Our target was Ubiquitin-related modifier 1 from Nematocida, with this sequence: MKVIFRGGLEDNVNSETLLVDIDELKNNLEKFEPCEIVVKDLIYYIERNHLKRDYKHFSTNGELEGGILCIINEVDWDILNEQNTVLNNNDTIHFITTLHGG

Our starting design was a 78-residue minibinder: DEKLFEKYFKRAEFWAKILKKMMDSGKASKEDIKLIMKVFKQYMKLLIKMNKKGKYAKKHGKVFKKLLKLYKFLKKLQ

In silico complex, binder last:
Amino acid sequence: MKVIFRGGLEDNVNSETLLVDIDELKNNLEKFEPCEIVVKDLIYYIERNHLKRDYKHFSTNGELEGGILCIINEVDWDILNEQNTVLNNNDTIHFITTLHGG
Amino acid sequence: DEKLFEKYFKRAEFWAKILKKMMDSGKASKEDIKLIMKVFKQYMKLLIKMNKKGKYAKKHGKVFKKLLKLYKFLKKLQ
């Protein structure tokens, strides 16, 4: 899957565009059973692996901080299932902040 | 139903504000602006379809008319 950071988030991540494989994500989160991957899992993965060390304003316990928006395949996640939206390797996810980092 | 219309209406207003900020700032890429336009248009398509039953937009008349003007303007730009 392709993950893109915008609106000022790109200054606080290690790469403004990430390519994330679902099997790698499962291994990182130690999800060894057959399971669906949801946006909350991706948020944990980003929190662990792709934020700059001093940046604390992306998420807490897999929940996005206020002012951060999520678009999945050009659809606002609010129309979908929010953090419980199922993800696939073909998906494109944008995270956009309306805030400038901390 | 009315709860869903209210949710999408507030969300459409929110995305319209974001779009205007991005356009006014001059810092957003054309690709980012197109993405936000698509998101706003999706909400407007839903709201227009839901409002064909006639009653939901009357409560929000002035604001809904402003959103419709923006939607029509954005369609002309394409």

The site on the target combined hydrophobic residues, including Leu69, Ile71 and Ile79, with the acidic Glu74, Asp76 and Asp78 and the basic Arg6. The binder met it with its first two helices. The structures here were modeled, so take every binding effect as a prediction rather than a measurement. Each trial began from the best design so far, which I'll call the template.

We began with V39Q, and predicted affinity stayed flat. In the binder's second helix, Val39 had rested against target Ile71. Glutamine kept that contact and added hydrogen bonds to the backbone of target Glu74 and Asp76, which perhaps only repaid the cost of taking an amide out of water.

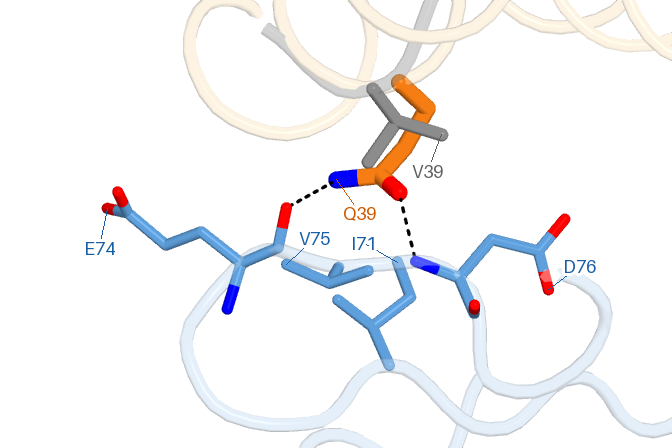
V39Q is shown with the old side chain in gray, the new one in orange, and target Ile71, Glu74, Val75 and Asp76 in blue. Here and below, any dashes link polar atoms that lie close in one sampled model; the text counts only contacts that most of the models share.

Predicted binding with Q42W held. Binder Gln42 had only grazed target Glu74 and Val75, whereas tryptophan lay against Val75 and Ile79. Meanwhile, binder Lys7 lost its salt bridge to target Asp78, possibly offsetting the added packing.

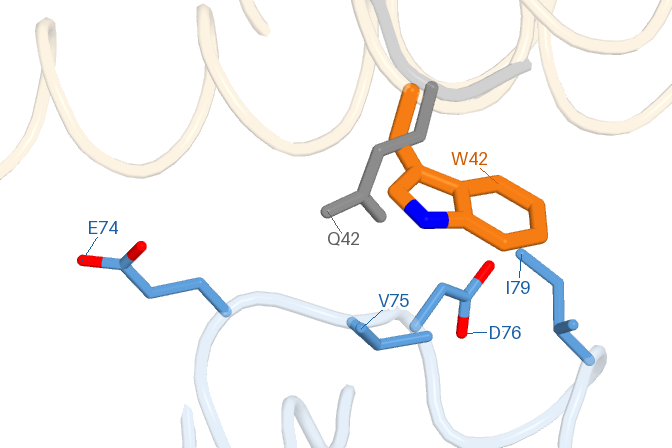
Q42W is shown with target Glu74, Val75, Asp76 and Ile79.

Carrying L35I and V39A, the binder was predicted to bind far worse than the template. Its Leu35 had packed against target Ile71, Glu74 and His94, and isoleucine kept only His94. Alanine at 39 also let go of Ile71. Uncovering that hydrophobic residue probably hurt, although we can't divide the blame between the mutations.

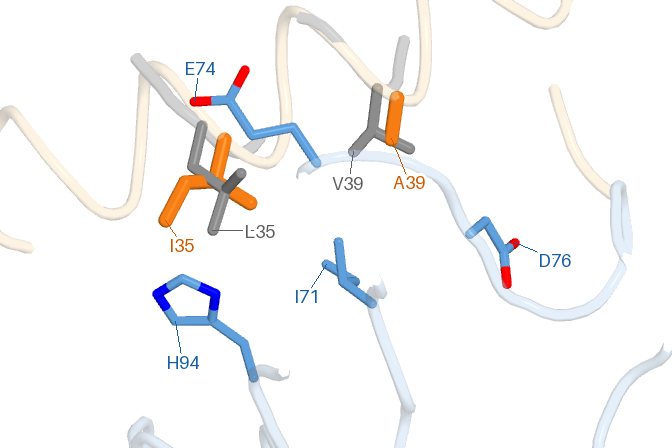
L35I and V39A appear with target Ile71, Glu74, Asp76 and His94.

W15Y was expected to improve binding, and it gave us a new template. In the binder's first helix, tyrosine preserved tryptophan's packing against target Leu69 and Asp76 and its hydrogen bond to Asp76. The Ile71 contact disappeared, as did the bridge from binder Lys7 to target Asp78. A hydroxyl may have suited the carboxylate better, but the contacts alone didn't explain the gain.

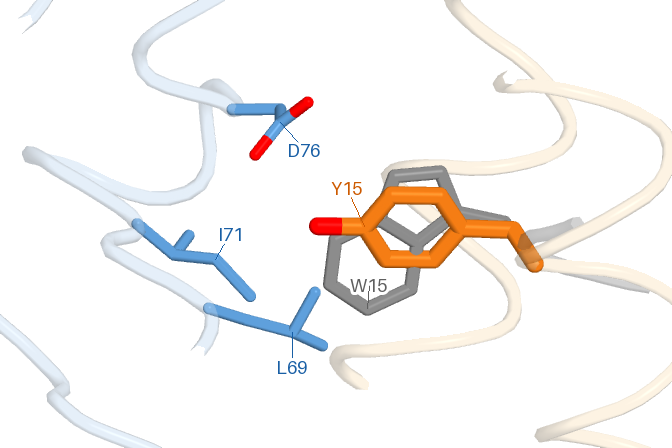
W15Y is shown with target Leu69, Ile71 and Asp76.

The next entry, R11H with D32S, was a predicted regression from the template. Binder Arg11 had formed salt bridges with target Asp76 and Asp78, while the shorter, mostly neutral histidine managed just packing and a hydrogen bond with Asp78. Serine gave up binder Asp32's bridge to target Arg6. Either loss of charge pairing could have been responsible.

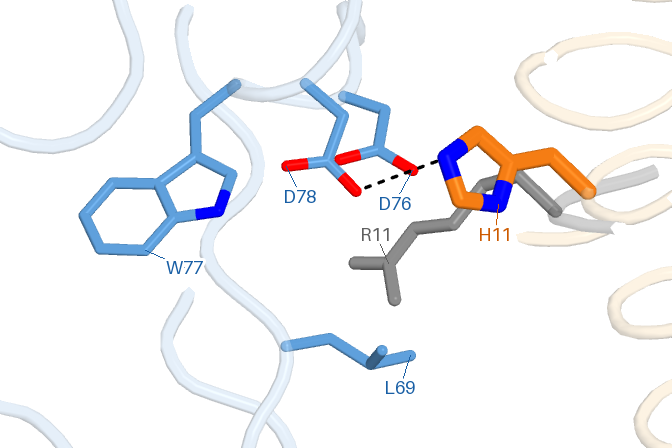
R11H appears with target Leu69, Asp76, Trp77 and Asp78.

For V39E, predicted affinity went down. Like valine, glutamate touched target Ile71, and it added Val75 packing and a hydrogen bond to the Asp76 backbone. Since the similarly shaped glutamine had been tolerated earlier, the likely trouble was a negative charge beside the target's acidic residues.

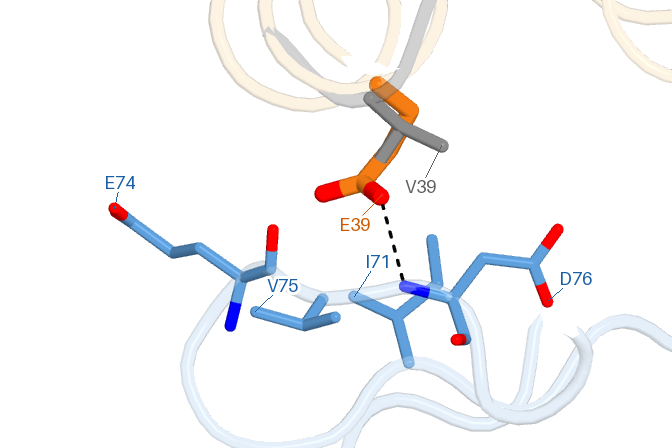
V39E is shown with target Ile71, Glu74, Val75 and Asp76.

Modeled binding with S29T held steady. Serine and threonine in this binder loop both merely brushed target Arg6, so the extra methyl group apparently had little to engage.

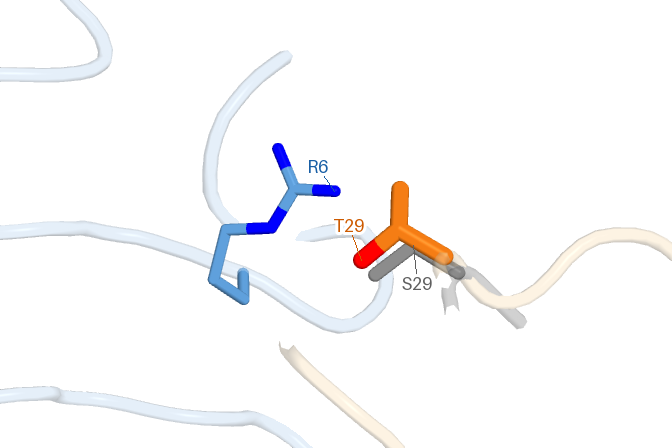
S29T appears with target Arg6.

Carrying Q42V, the binder was predicted to bind like the template. There, its Gln42 had made a hydrogen bond to the backbone of target Glu74, while valine only skimmed Glu74 and Ile79. With tryptophan also tolerated, this position seemed undemanding.

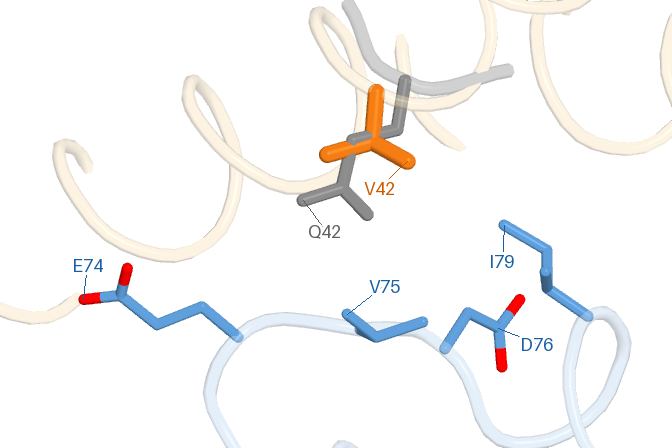
Q42V is shown with target Glu74, Val75, Asp76 and Ile79.

I18V was expected to leave binding as it was. In the first helix, binder Ile18 had reached target Leu69 and Thr98. Valine, one carbon smaller, retained only Thr98, suggesting that this particular Leu69 contact was dispensable.

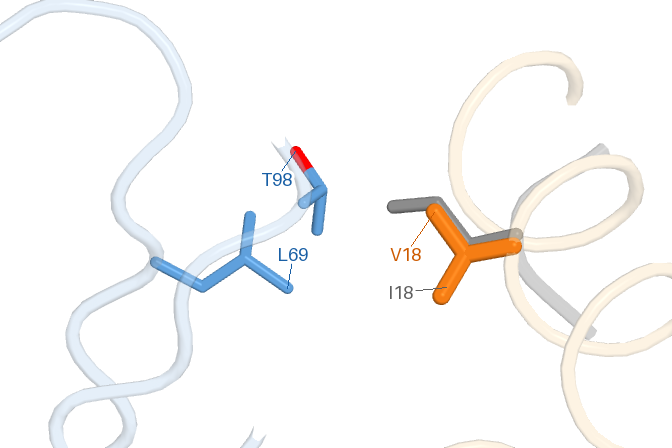
I18V appears with target Leu69 and Thr98.

Then came R11E, a large predicted step back from the template. Binder Arg11 had paired with target Asp76 and Asp78, and glutamate presumably turned that attraction into repulsion. The variant couldn't be placed reliably on the target, so we had no new contacts to read.

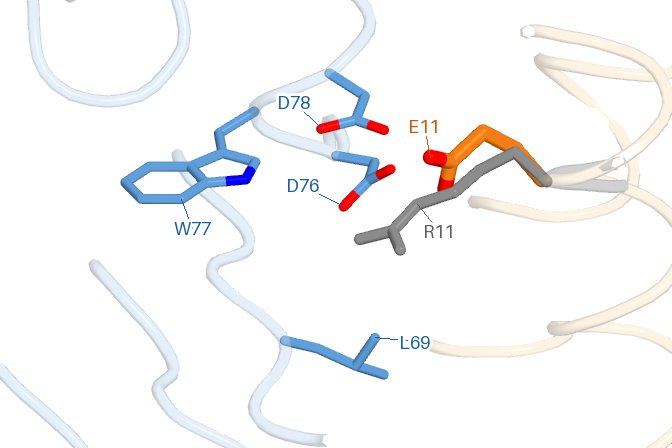
R11E is laid onto the earlier design's pose, with target Leu69, Asp76, Trp77 and Asp78.

With F14L, computed affinity stayed level. Binder Phe14, in the first helix, had covered target Leu69 and Thr98, whereas leucine scarcely reached Leu69. Its neighbor Tyr15 picked up packing against target Ile71, which may have compensated.

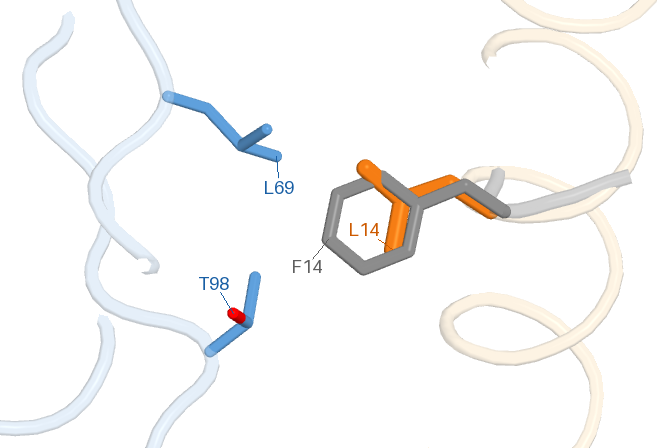
F14L is shown with target Leu69 and Thr98.

Predicted binding with F14Y and S29P improved, and both entered the template. Binder Tyr14 kept the ring against target Leu69 and replaced packing against Thr98 with a hydrogen bond. Binder Pro29, like serine, hardly met target Arg6, though it may have stiffened the loop. Neither mutation was tried alone, so the credit stayed with the pair.

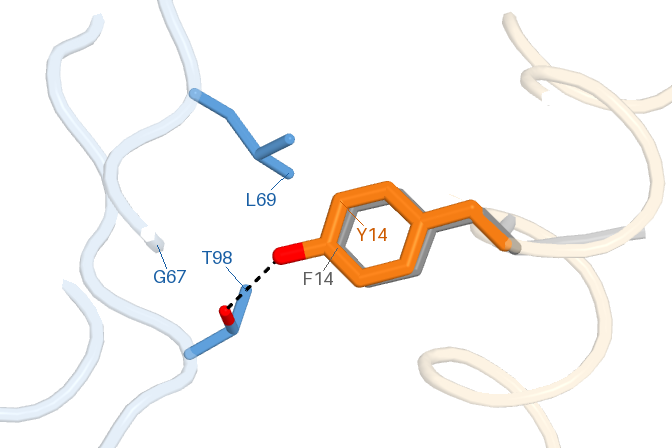
F14Y appears with target Gly67, Leu69 and Thr98.

Carrying L70F, the binder was predicted to bind better than the template, and so replaced it. Position 70 lay in the binder's third helix, where neither residue made lasting contact with the target. The larger ring might have supported the helical bundle, but the contacts offered no explanation.

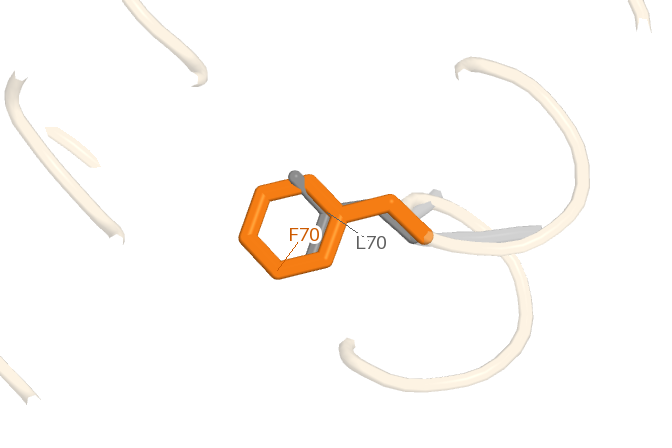
L70F is shown with no target residue near enough to draw.

K7R was expected to leave binding unchanged. By now, Lys7 in the binder's first helix packed against target Asp78, hydrogen-bonded to its backbone and formed a salt bridge with Glu82. Arginine bridged both acids, but binder Arg11 lost its own bridge to Asp78, which looked like an even trade.

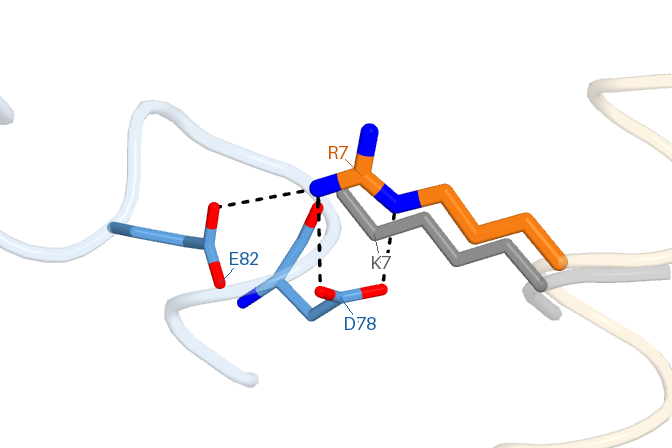
K7R appears with target Asp78 and Glu82.

Our next entry, K21R, brought no predicted change from the template. Lys21, in the binder's first helix, had made only glancing contact with target Gly101. Arginine donated a hydrogen bond to the backbone of target Thr98, perhaps worth little in competition with water.

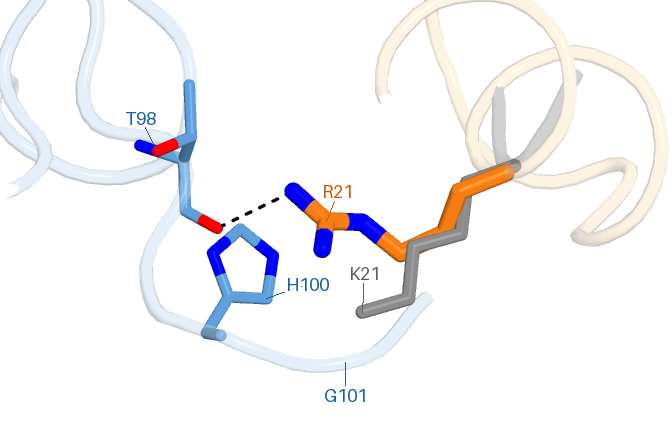
K21R is shown with target Thr98, His100 and Gly101.

For I18V with E31Q, predicted affinity was flat. Valine again kept target Thr98 and lost Leu69. In the second helix, binder Glu31 had formed a salt bridge with target Arg6, while glutamine found no stable partner. The neighboring binder Asp32 may have been enough to satisfy that arginine.

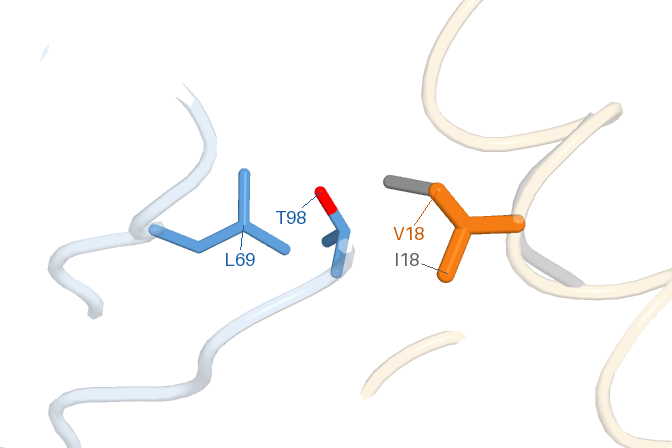
I18V is shown with target Leu69 and Thr98.

Computed binding with F73K held. Neither phenylalanine nor lysine at this position in the binder's third helix engaged the target consistently, which may be why so sharp a change in chemistry was tolerated.

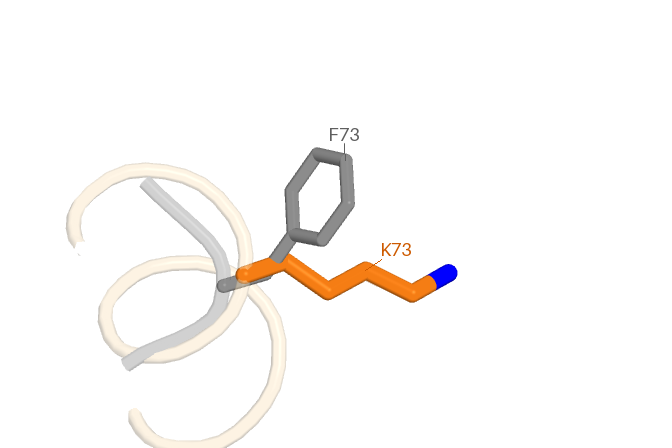
F73K appears with no target residue close enough to draw.

The best design therefore carried F14Y, W15Y, S29P and L70F. It was predicted to bind far better than the starting design, and its interface was modeled with confidence.

Here is its sequence: DEKLFEKYFKRAEYYAKILKKMMDSGKAPKEDIKLIMKVFKQYMKLLIKMNKKGKYAKKHGKVFKKLLKFYKFLKKLQ

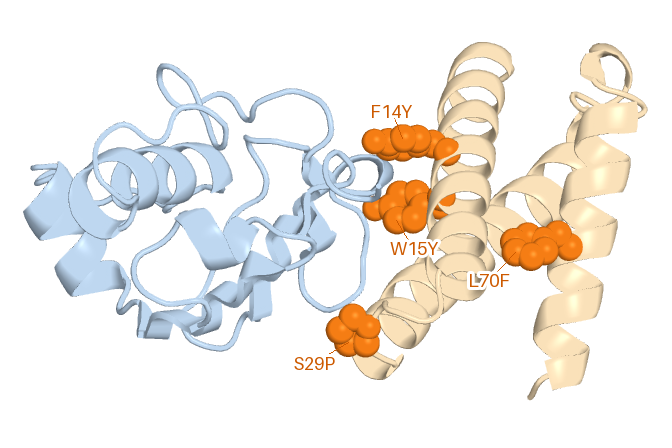
The whole final complex shows the target in pale blue and the binder in pale orange, with the side chains changed by F14Y, W15Y, S29P and L70F as orange spheres.

So what did this target want? On the binder's first helix, the predictions favored a positive Arg11 facing target Asp76 and Asp78. They also favored rings that could both pack and donate a hydrogen bond: binder Tyr15 against target Leu69 and Asp76, and binder Tyr14, accompanied by Pro29 in the loop, against target Leu69 and Thr98. Away from the interface, they preferred phenylalanine to leucine at binder position 70.

On the second helix, they favored covering target Ile71 with Leu35 and an uncharged valine or glutamine at 39. Binder Asp32 paired with target Arg6, although its contribution was never isolated. Binder Lys38, Tyr43 and Leu46 met target Glu74, Asp76 and Ile79, respectively, but went untested.

Binder positions 7, 18, 21, 31, 42 and 73 tolerated the substitutions tried, and extra contacts alone promised no gain. What the predictions argued against was negative charge at binder positions 11 or 39, removing the salt bridges of 11 and 32 together, and pulling both 35 and 39 away from target Ile71.